# Substitutions in an antibody Fv modelled against CowN

The target was the N(2)-fixation sustaining protein CowN from Campylobacterales.

Target sequence: MSSIFINKGVEMMESEKSGGMDRYVTFERIDCFKNAHEVVSNALRVLEANPEMKNPFWEKFCSKIPDSFYSYTPQEDLLYLVCANVFYLEELFDEAEDEEGQAIMSRCEFECC

Starting heavy (HC) and light (LC) variable domains, each numbered sequentially: VH: QVQLVQSGAEVRKPGASVKVSCKASGDTSSYDIISWVRQAPGQGLEWMGSISTDSGRIAYAQKFQGRVTITADESTSTAYMELSSLRSEDTAIYYCARLYYSKAAYDSWGKGTLVTVSS VL: DIQMTQSPSTLSASIGDRVTITCRASEGIFRKLAWYQQKPGKAPKLLIYKSKKLNSGAPSRFSGSGSGTDFTLTISSLQPDDFATYYCQQSLTKPHTFGGGTKLEIK

Modelled complex:
């Protein structure tokens, strides 16, 4: 398991209003779900590489990462987590001077949120 | 570095349409946001609309809604802006610009396309 | 739409002066603010992004500050190459609106 302070507790995923999207728009949802997965992957990498940036906010954030992230089946619950935390994620990548994270987060914000 | 090459100057009469092209070359991106910005003589910069070449998502400024059509051809890395029902006040230089996600800002600009609308 | 108000609209200054241009957003835009320089007949050129970050190739005498609604571009010691028009722009929401511009002229 990663050293990035992910809580293993069983946490029920929050029911999101995003249900009801037509399956014919799967390309758009799949792209945004993949973008959200990349954002969270990069955030965890930055936190692991920069332990001094860990704090109670990021501990709580990590505890809310849905099972869809860990099973590599990103869906609406993961995108919701990312979009609810855009500005914290941007600050994380800015402080770490992580260009990849900055680009992925901005792309997700502009295209998916 | 992305280079944005725009089509040449255009002259049109009121009521006509004009279509300006913007070809990206060099470090092309499959997920760029290309935006169109115009500048009338002696005036400031005015954002008109954008297209994400990754998702195809389009946005227009309300002022141009219904008159502007932005499209892209990914196979040629070219974006297009068409402005219809032209008026004399549409005389301007039309720029395309690429938003760089990591900067959240427009760091590549075409040289501009002069569109002159006169009777 | 988010309106961007620049001041002053015209600024006269001498070589060597410290110059400050301001930009105000009609609502909070966090740090989603860029500054552009434009010379006559040329496309705009990015100087500052994310409110404070100096773009590659921009002279170090340029600096930006601010967050939320109030932003400032500063030129620490004005050079002949700096006489141009400056625009701020927000990129939080579309349309990505520009300020009205500040024309910096030789005194």
């Amino acid at each position: 398991m990663s050293s990035i302070f992910i809580n293993k507790g069983v946490e029920m995923m929050e029911s999101e209003k995003s249900g009801g999207m037509d399956r014919y728009v799967t390309f758009e949802r799949i792209d945004c779900f993949k973008n959200a997965h990349e954002v969270v992957s990069n955030a965890l990498r930055v936190l692991e590489a920069n332990p001094e940036m860990k704090n109670p906010f990021w501990e709580k954030f990590c505890s809310k990462i849905p099972d869809s992230f860990y099973s590599y089946t990103p869906q609406e619950d993961l995108l919701y987590l990312v979009c609810a935390n855009v500005f914290y994620l941007e600050e994380l990548f800015d402080e770490a001077e992580d260009e990849e994270g900055q680009a992925i987060m901005s792309r997700c914000e502009f295209e998916c949120c | 570095q992305v280079q944005l090459v725009q089509s040449g100057a255009e002259v049109r009469k009121p009521g006509a349409s004009v279509k300006v092209s913007c070809k990206a070359s060099g470090d092309t991106s499959s997920y760029d946001i290309i935006s169109w910005v115009r500048q009338a003589p002696g005036q400031g910069l005015e954002w008109m609309g954008s297209i994400s070449t990754d998702s195809g998502r389009i946005a227009y400024a309300q002022k141009f809604q219904g008159r502007v059509t932005i499209t892209a051809d990914e196979s040629t890395s070219t974006a297009y802006m068409e402005l219809s029902s032209l008026r004399s006040e549409d005389t301007a230089i039309y720029y395309c610009a690429r938003l760089y996600y990591s900067k959240a800002a427009y760091d590549s600009w075409g040289k501009g396309t002069l569109v002159t609308v006169s009777s | 739409d988010i309106q961007m108000t620049q001041s002053p609209s015209t600024l006269s200054a001498s070589i060597g002066d410290r110059v400050t241009i301001t930009c105000r957003a009609s609502e909070g835009i966090f740090r989603k603010l860029a500054w552009y320089q434009q010379k006559p007949g040329k496309a705009p050129k990015l100087l500052i992004y994310k409110s404070k970050k100096l773009n590659s190739g921009a002279p170090s005498r340029f600096s930006g500050s601010g967050s939320g609604t109030d932003f400032t571009l500063t030129i620490s010691s004005l050079q002949p190459d700096d006489f141009a028009t400056y625009y701020c722009q927000q990129s939080l929401t579309k349309p990505h609106t520009f300020g009205g511009g500040t024309k910096l002229e030789i005194k």

Nothing was tested experimentally; all structures and effects on binding are computed predictions.

## Trial 1: HC R57L and LC K53L

HC Arg57 hydrogen-bonded to the backbone of target Glu111, while LC Lys53 grazed target Asp94 and Gln102. Replacing both with leucine was predicted to be neutral, and the starting design remained the incumbent. The hydrogen bond disappeared and LC Leu53 made no lasting contact, but in the shifted pose LC Lys50 packed against target Asp94, possibly compensating.

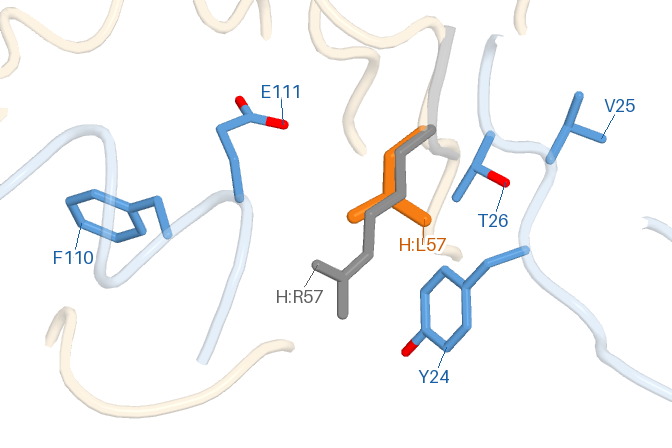
HC R57L near target Phe110 and Glu111, with the old binder overlaid on the new pose (old side chain gray, new orange, target residues blue). In every panel, a dashed line is a polar contact in that particular model; only those that persist from model to model count as bonds in the text.

## Trial 2: LC F30R, K32R and K53R

LC Phe30 packed against target Phe87, LC Lys32 formed salt bridges with target Glu90 and Glu109, and LC Lys53 lay at the edge of the interface. The three arginines were predicted to be strongly beneficial, and this design became the incumbent.

LC Arg30 kept the Phe87 contact and added salt bridges to both glutamates. LC Arg32 retained its bridges and packed against Glu90 and target Phe110, while LC Arg53 reached target Glu97 and the Asp94 backbone. Arginine's reach and broad, charged tip probably suited this acidic surface, although no substitution was tested alone.

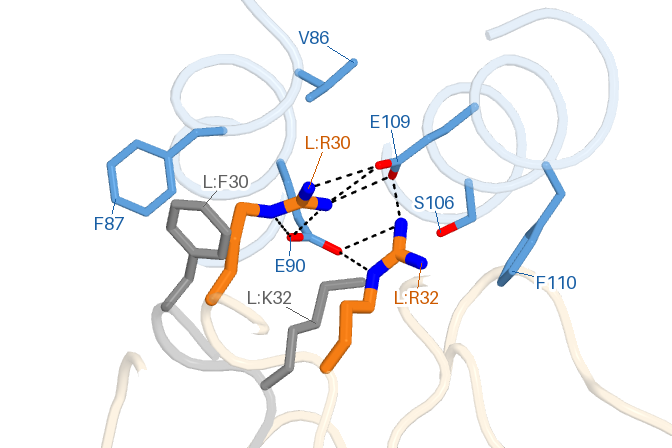
LC K32R and F30R with target Phe87, Glu90, Glu109 and Phe110.

## Trial 3: HC S30G, LC R32I and LC L92T

HC Ser30 had no stable contact, LC Arg32 bridged target Glu90 and Glu109, and LC Leu92 brushed Glu109. The combination was predicted to be strongly deleterious and was discarded. LC Ile32 only skimmed Glu90, and LC His96 lost its packing on target Phe110. Contacts at the other two substituted sites were unchanged, making the lost salt bridges the likeliest cause.

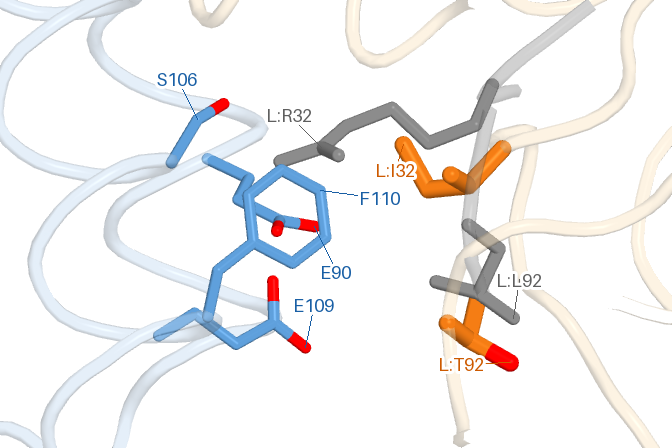
LC R32I and L92T with target Glu90, Glu109 and Phe110.

## Trial 4: HC R57K and Y101S

HC Arg57 bonded to the target Glu111 backbone and lay near the like-charged target Arg23. HC Tyr101 packed against target Ala103, Ser106, Arg107 and Phe110, hydrogen-bonding to Glu111 and, through its own backbone, to Ser106. A strongly deleterious effect was predicted, so the incumbent stood. The variant could not be placed reliably on the target. Shrinking the well-connected tyrosine was a plausible cause, but no contacts were available to support this.

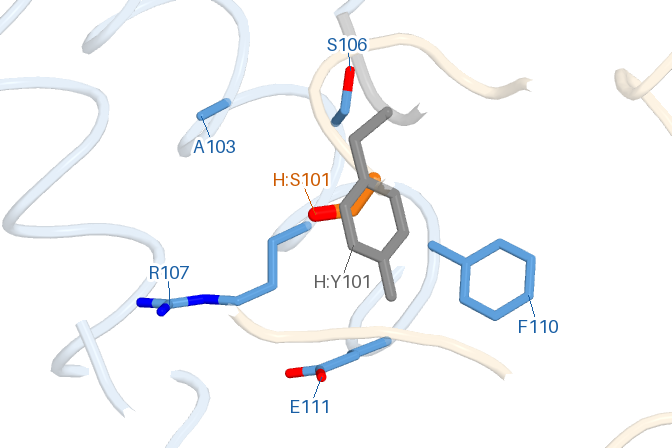
HC Y101S with target Ala103, Ser106, Arg107, Phe110 and Glu111.

## Trial 5: HC Y31N and A104L

In the incumbent, HC Tyr31 made no persistent contact and HC Ala104 packed against target Phe110. This pair was predicted to be beneficial and was carried forward. HC Asn31 packed against target Arg107, and HC Leu104 reached target Ser106 as well as Phe110. Better filling of the space along this helix may have outweighed the losses: HC Leu99 and LC His96 left Phe110, and LC Arg30 lost its bridge to target Glu109.

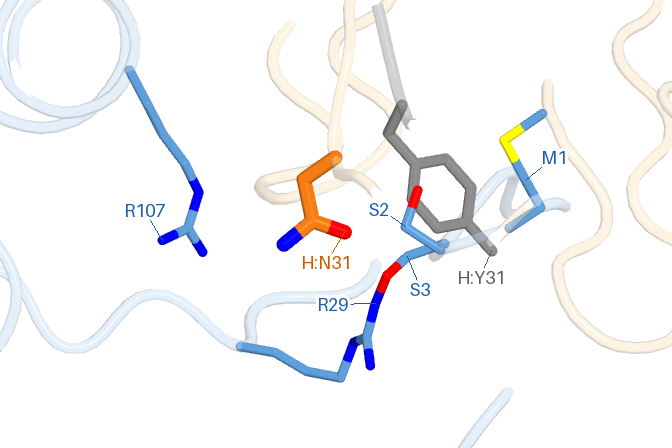
HC Y31N with target Ser2, Arg29 and Arg107.

## Trial 6: HC T53I, HC G56Q and LC R53G

HC Thr53 packed against target Ile4, and HC Gly56 had no steady partner. LC Arg53 formed a salt bridge with target Glu97 and a hydrogen bond to the target Asp94 backbone. Together the substitutions were predicted to be deleterious and were dropped. Both new HC side chains merely grazed target Arg29, and LC Gly53 touched nothing consistently. The lost interactions probably outweighed a new backbone hydrogen bond from HC Asp54 to Arg29 and restored HC Leu99 packing.

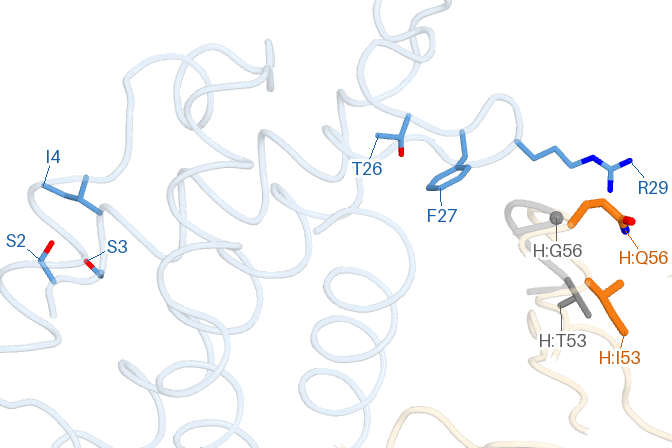
HC T53I and G56Q with target Ile4, Phe27 and Arg29.

## Trial 7: HC T28I and Y101L

HC Thr28 lightly touched target Ser2, while HC Tyr101 lay along the target helix from Ala103 to Glu111. The variant was rejected, its substitutions predicted to be strongly deleterious. HC Ile28 made no stable contact. HC Leu101 preserved the packing and the backbone bond to target Ser106 but could not hydrogen-bond to Glu111, and HC Ser52 and Ser55 also lost that partner. This suggested that the tyrosine hydroxyl supported a polar network that hydrophobic packing could not replace.

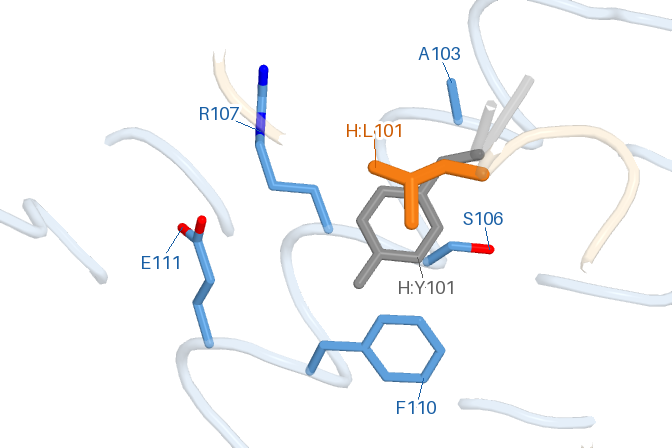
HC Y101L with target Ser106, Arg107, Phe110 and Glu111.

## Trial 8: HC T53K, HC S102L and LC R31M

HC Thr53 and Ser102 packed against target Ile4 and Ala103, respectively, and LC Arg31 bridged target Glu91 and Asp94. The set was predicted to be strongly deleterious and was not retained. LC Met31 lost both bridges, HC Lys53 only brushed target Phe27, and HC Leu102 packed against target Glu99 and Gln102 instead. HC Tyr101 also left Ala103. Both the missing LC charge and the extra bulk beside the tyrosine may have contributed.

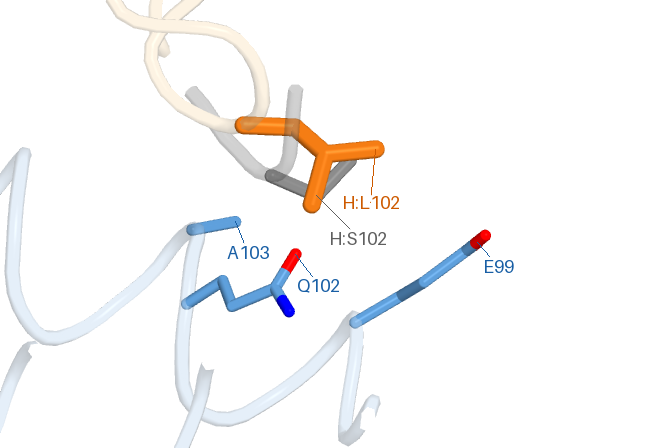
HC S102L with target Glu99, Gln102 and Ala103.

## Trial 9: HC L104F and LC R53K

HC Leu104 packed against target Ser106 and Phe110, and LC Arg53 engaged target Asp94 and Glu97. These substitutions were predicted to be strongly deleterious, leaving the incumbent in place. No trustworthy pose emerged. Because earlier designs had accommodated LC Lys53, crowding by the rigid phenylalanine ring was the more plausible explanation, though an unconfirmed one.

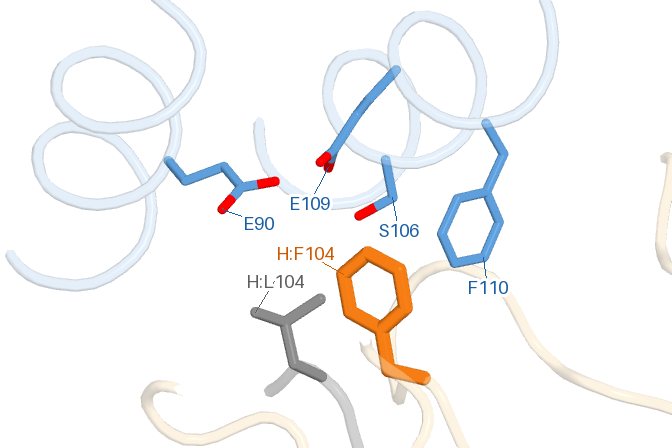
HC L104F with target Glu90, Ser106, Glu109 and Phe110.

## Trial 10: HC I33L and LC S91G

HC Ile33 packed against target Phe110, which LC Ser91 touched only marginally. The pair was predicted to be deleterious and was set aside. HC Leu33 lost the contact, whereas LC Gly91 remained marginal. Isoleucine's branching may have fitted the ring better, although added flexibility from glycine could also have mattered.

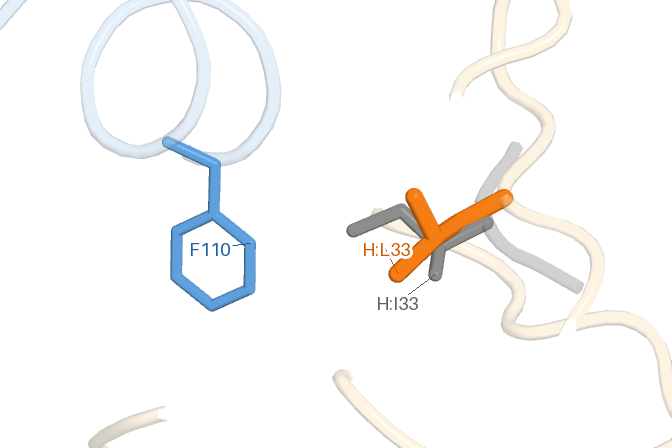
HC I33L with target Phe110.

## Trial 11: HC R57K and LC K94F

HC Arg57 hydrogen-bonded to the backbone of target Phe110 and Glu111, and LC Lys94 had no consistent contact. Predicted to be beneficial, the two substitutions entered the incumbent. HC Lys57 kept the Glu111 bond and packed against target Phe5, while LC Phe94 packed against Phe110. These nonpolar contacts may have more than offset HC Asn31 leaving target Arg107 and HC Leu104 leaving Phe110. The tolerance of lysine here also pointed to HC Y101S as the problem in trial 4.

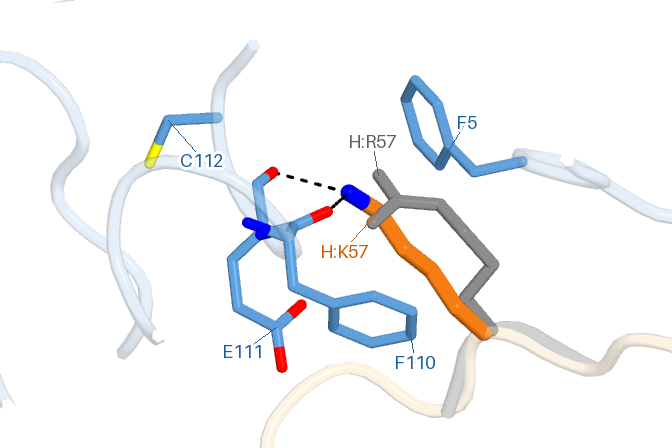
HC R57K near target Phe5, Phe110 and Glu111, with the old binder overlaid on the new pose.

## Trial 12: HC S102D, LC R30H and LC K50Y

HC Ser102 and LC Arg30 packed against target Ala103 and Phe87, respectively, and LC Lys50 bridged target Asp94. The predicted effect was strongly deleterious, and none was kept. LC His30 gained contacts with target Glu90, Glu91 and the Phe87 backbone, but LC Tyr50 traded the salt bridge for packing on target Gln102. HC Asp102 scarcely reached Ala103, and HC Tyr101 lost its bond to target Ser106. Removing positive charges while adding a negative one probably suited this acidic face poorly.

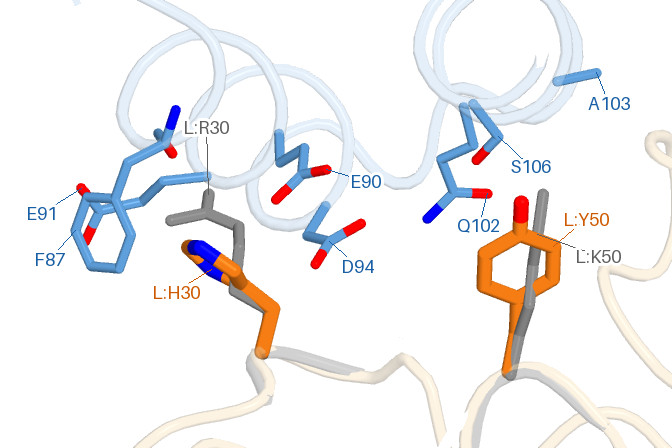
LC R30H and K50Y near target Phe87, Glu90, Asp94 and Gln102, with the old binder overlaid on the new pose.

## Trial 13: HC S52I and Y101M

HC Ser52 and Tyr101 both packed against target Phe110 and hydrogen-bonded to target Glu111. Their replacement was predicted to be strongly deleterious, and the incumbent was kept. HC Ile52 made no steady contact, and HC Met101 retained only target Ser106 and Phe110. HC Ser55 and Lys57 also released Glu111, again implicating the polar network around it.

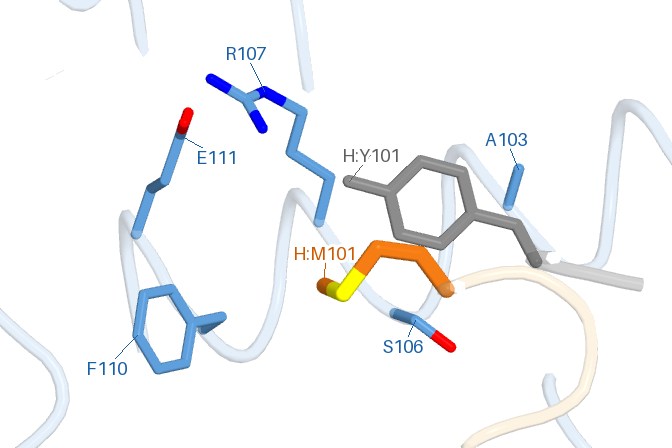
HC Y101M with target Ser106, Arg107, Phe110 and Glu111.

## Trial 14: HC S52I and D54S

HC Ser52 hydrogen-bonded to target Glu111, while HC Asp54 bridged target Arg107 but sat close to the like-charged Glu111. The pair was predicted to be deleterious and was not adopted. HC Ser54 gained a hydrogen bond to Glu111, but HC Ile52 only packed against it and HC Ser55 lost its bond. Relieving the repulsion apparently did not repay the lost salt bridge and hydrogen bonds.

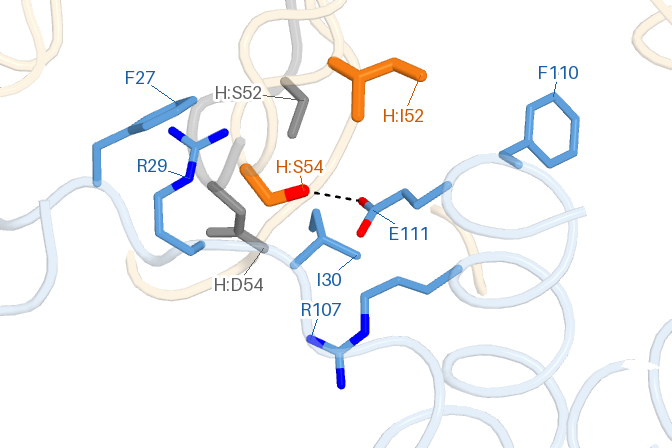
HC D54S and S52I with target Arg107, Phe110 and Glu111.

## Trial 15: LC R30M and P95N

LC Arg30 packed against target Phe87, and LC Pro95 grazed target Gly9. These changes were predicted to be strongly deleterious and were discarded. LC Met30 still packed against Phe87, while LC Asn95 had no stable partner. As the pose shifted, HC Lys57, LC Lys50 and LC Leu92 lost contacts, and HC Ser102 and Leu104 gained others. The contacts did not clearly explain so large an effect; reduced positive charge or a loop loosened by losing proline may have contributed.

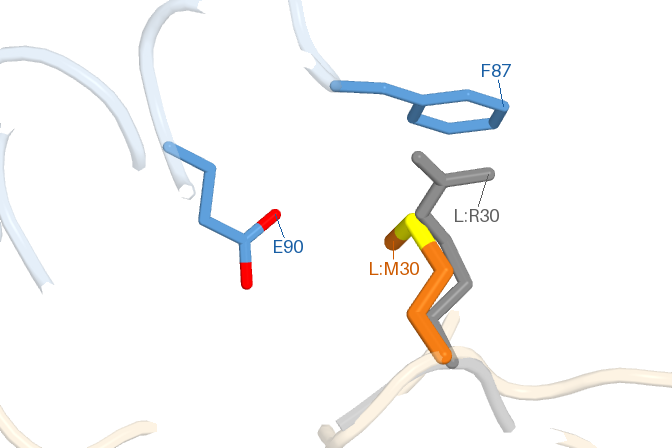
LC R30M with target Phe87 and Glu90.

## Final design and target preferences

The best design came from trial 11 and carried HC Y31N, R57K and A104L with LC F30R, K32R, K53R and K94F. Its interface was modelled with confidence, and together its substitutions were predicted to be strongly beneficial relative to the start.

Final sequences: VH: QVQLVQSGAEVRKPGASVKVSCKASGDTSSNDIISWVRQAPGQGLEWMGSISTDSGKIAYAQKFQGRVTITADESTSTAYMELSSLRSEDTAIYYCARLYYSKLAYDSWGKGTLVTVSS VL: DIQMTQSPSTLSASIGDRVTITCRASEGIRRRLAWYQQKPGKAPKLLIYKSKRLNSGAPSRFSGSGSGTDFTLTISSLQPDDFATYYCQQSLTFPHTFGGGTKLEIK

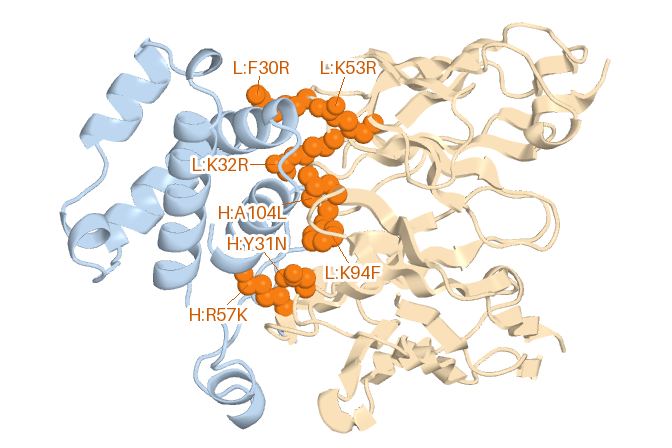
The final complex, with the target pale blue, the binder pale orange and side chains differing from the start as orange spheres.

The predictions favored a positively charged LC facing the target's acidic residues: LC Arg32 at Glu90 and Glu109, LC Arg31 at Glu91, LC Lys50 at Asp94 and LC Arg53 at Glu97, with LC Arg30 against Phe87. Target Phe110 was best served by nonpolar partners such as HC Ile33 and LC Phe94. HC Tyr101 appeared central, combining packing along the helix with a hydrogen bond to target Glu111. The small hydroxyl side chains of HC Ser52 and Ser55 and the amine of HC Lys57 completed that network, while HC Asp54 paired with target Arg107.

The predictions disfavored designs that removed the LC salt bridges, replaced HC Tyr101 or Ser52, put leucine or aspartate at HC position 102, or enlarged HC Leu104 to phenylalanine. Because substitutions were always combined, these preferences remained inferences about individual positions.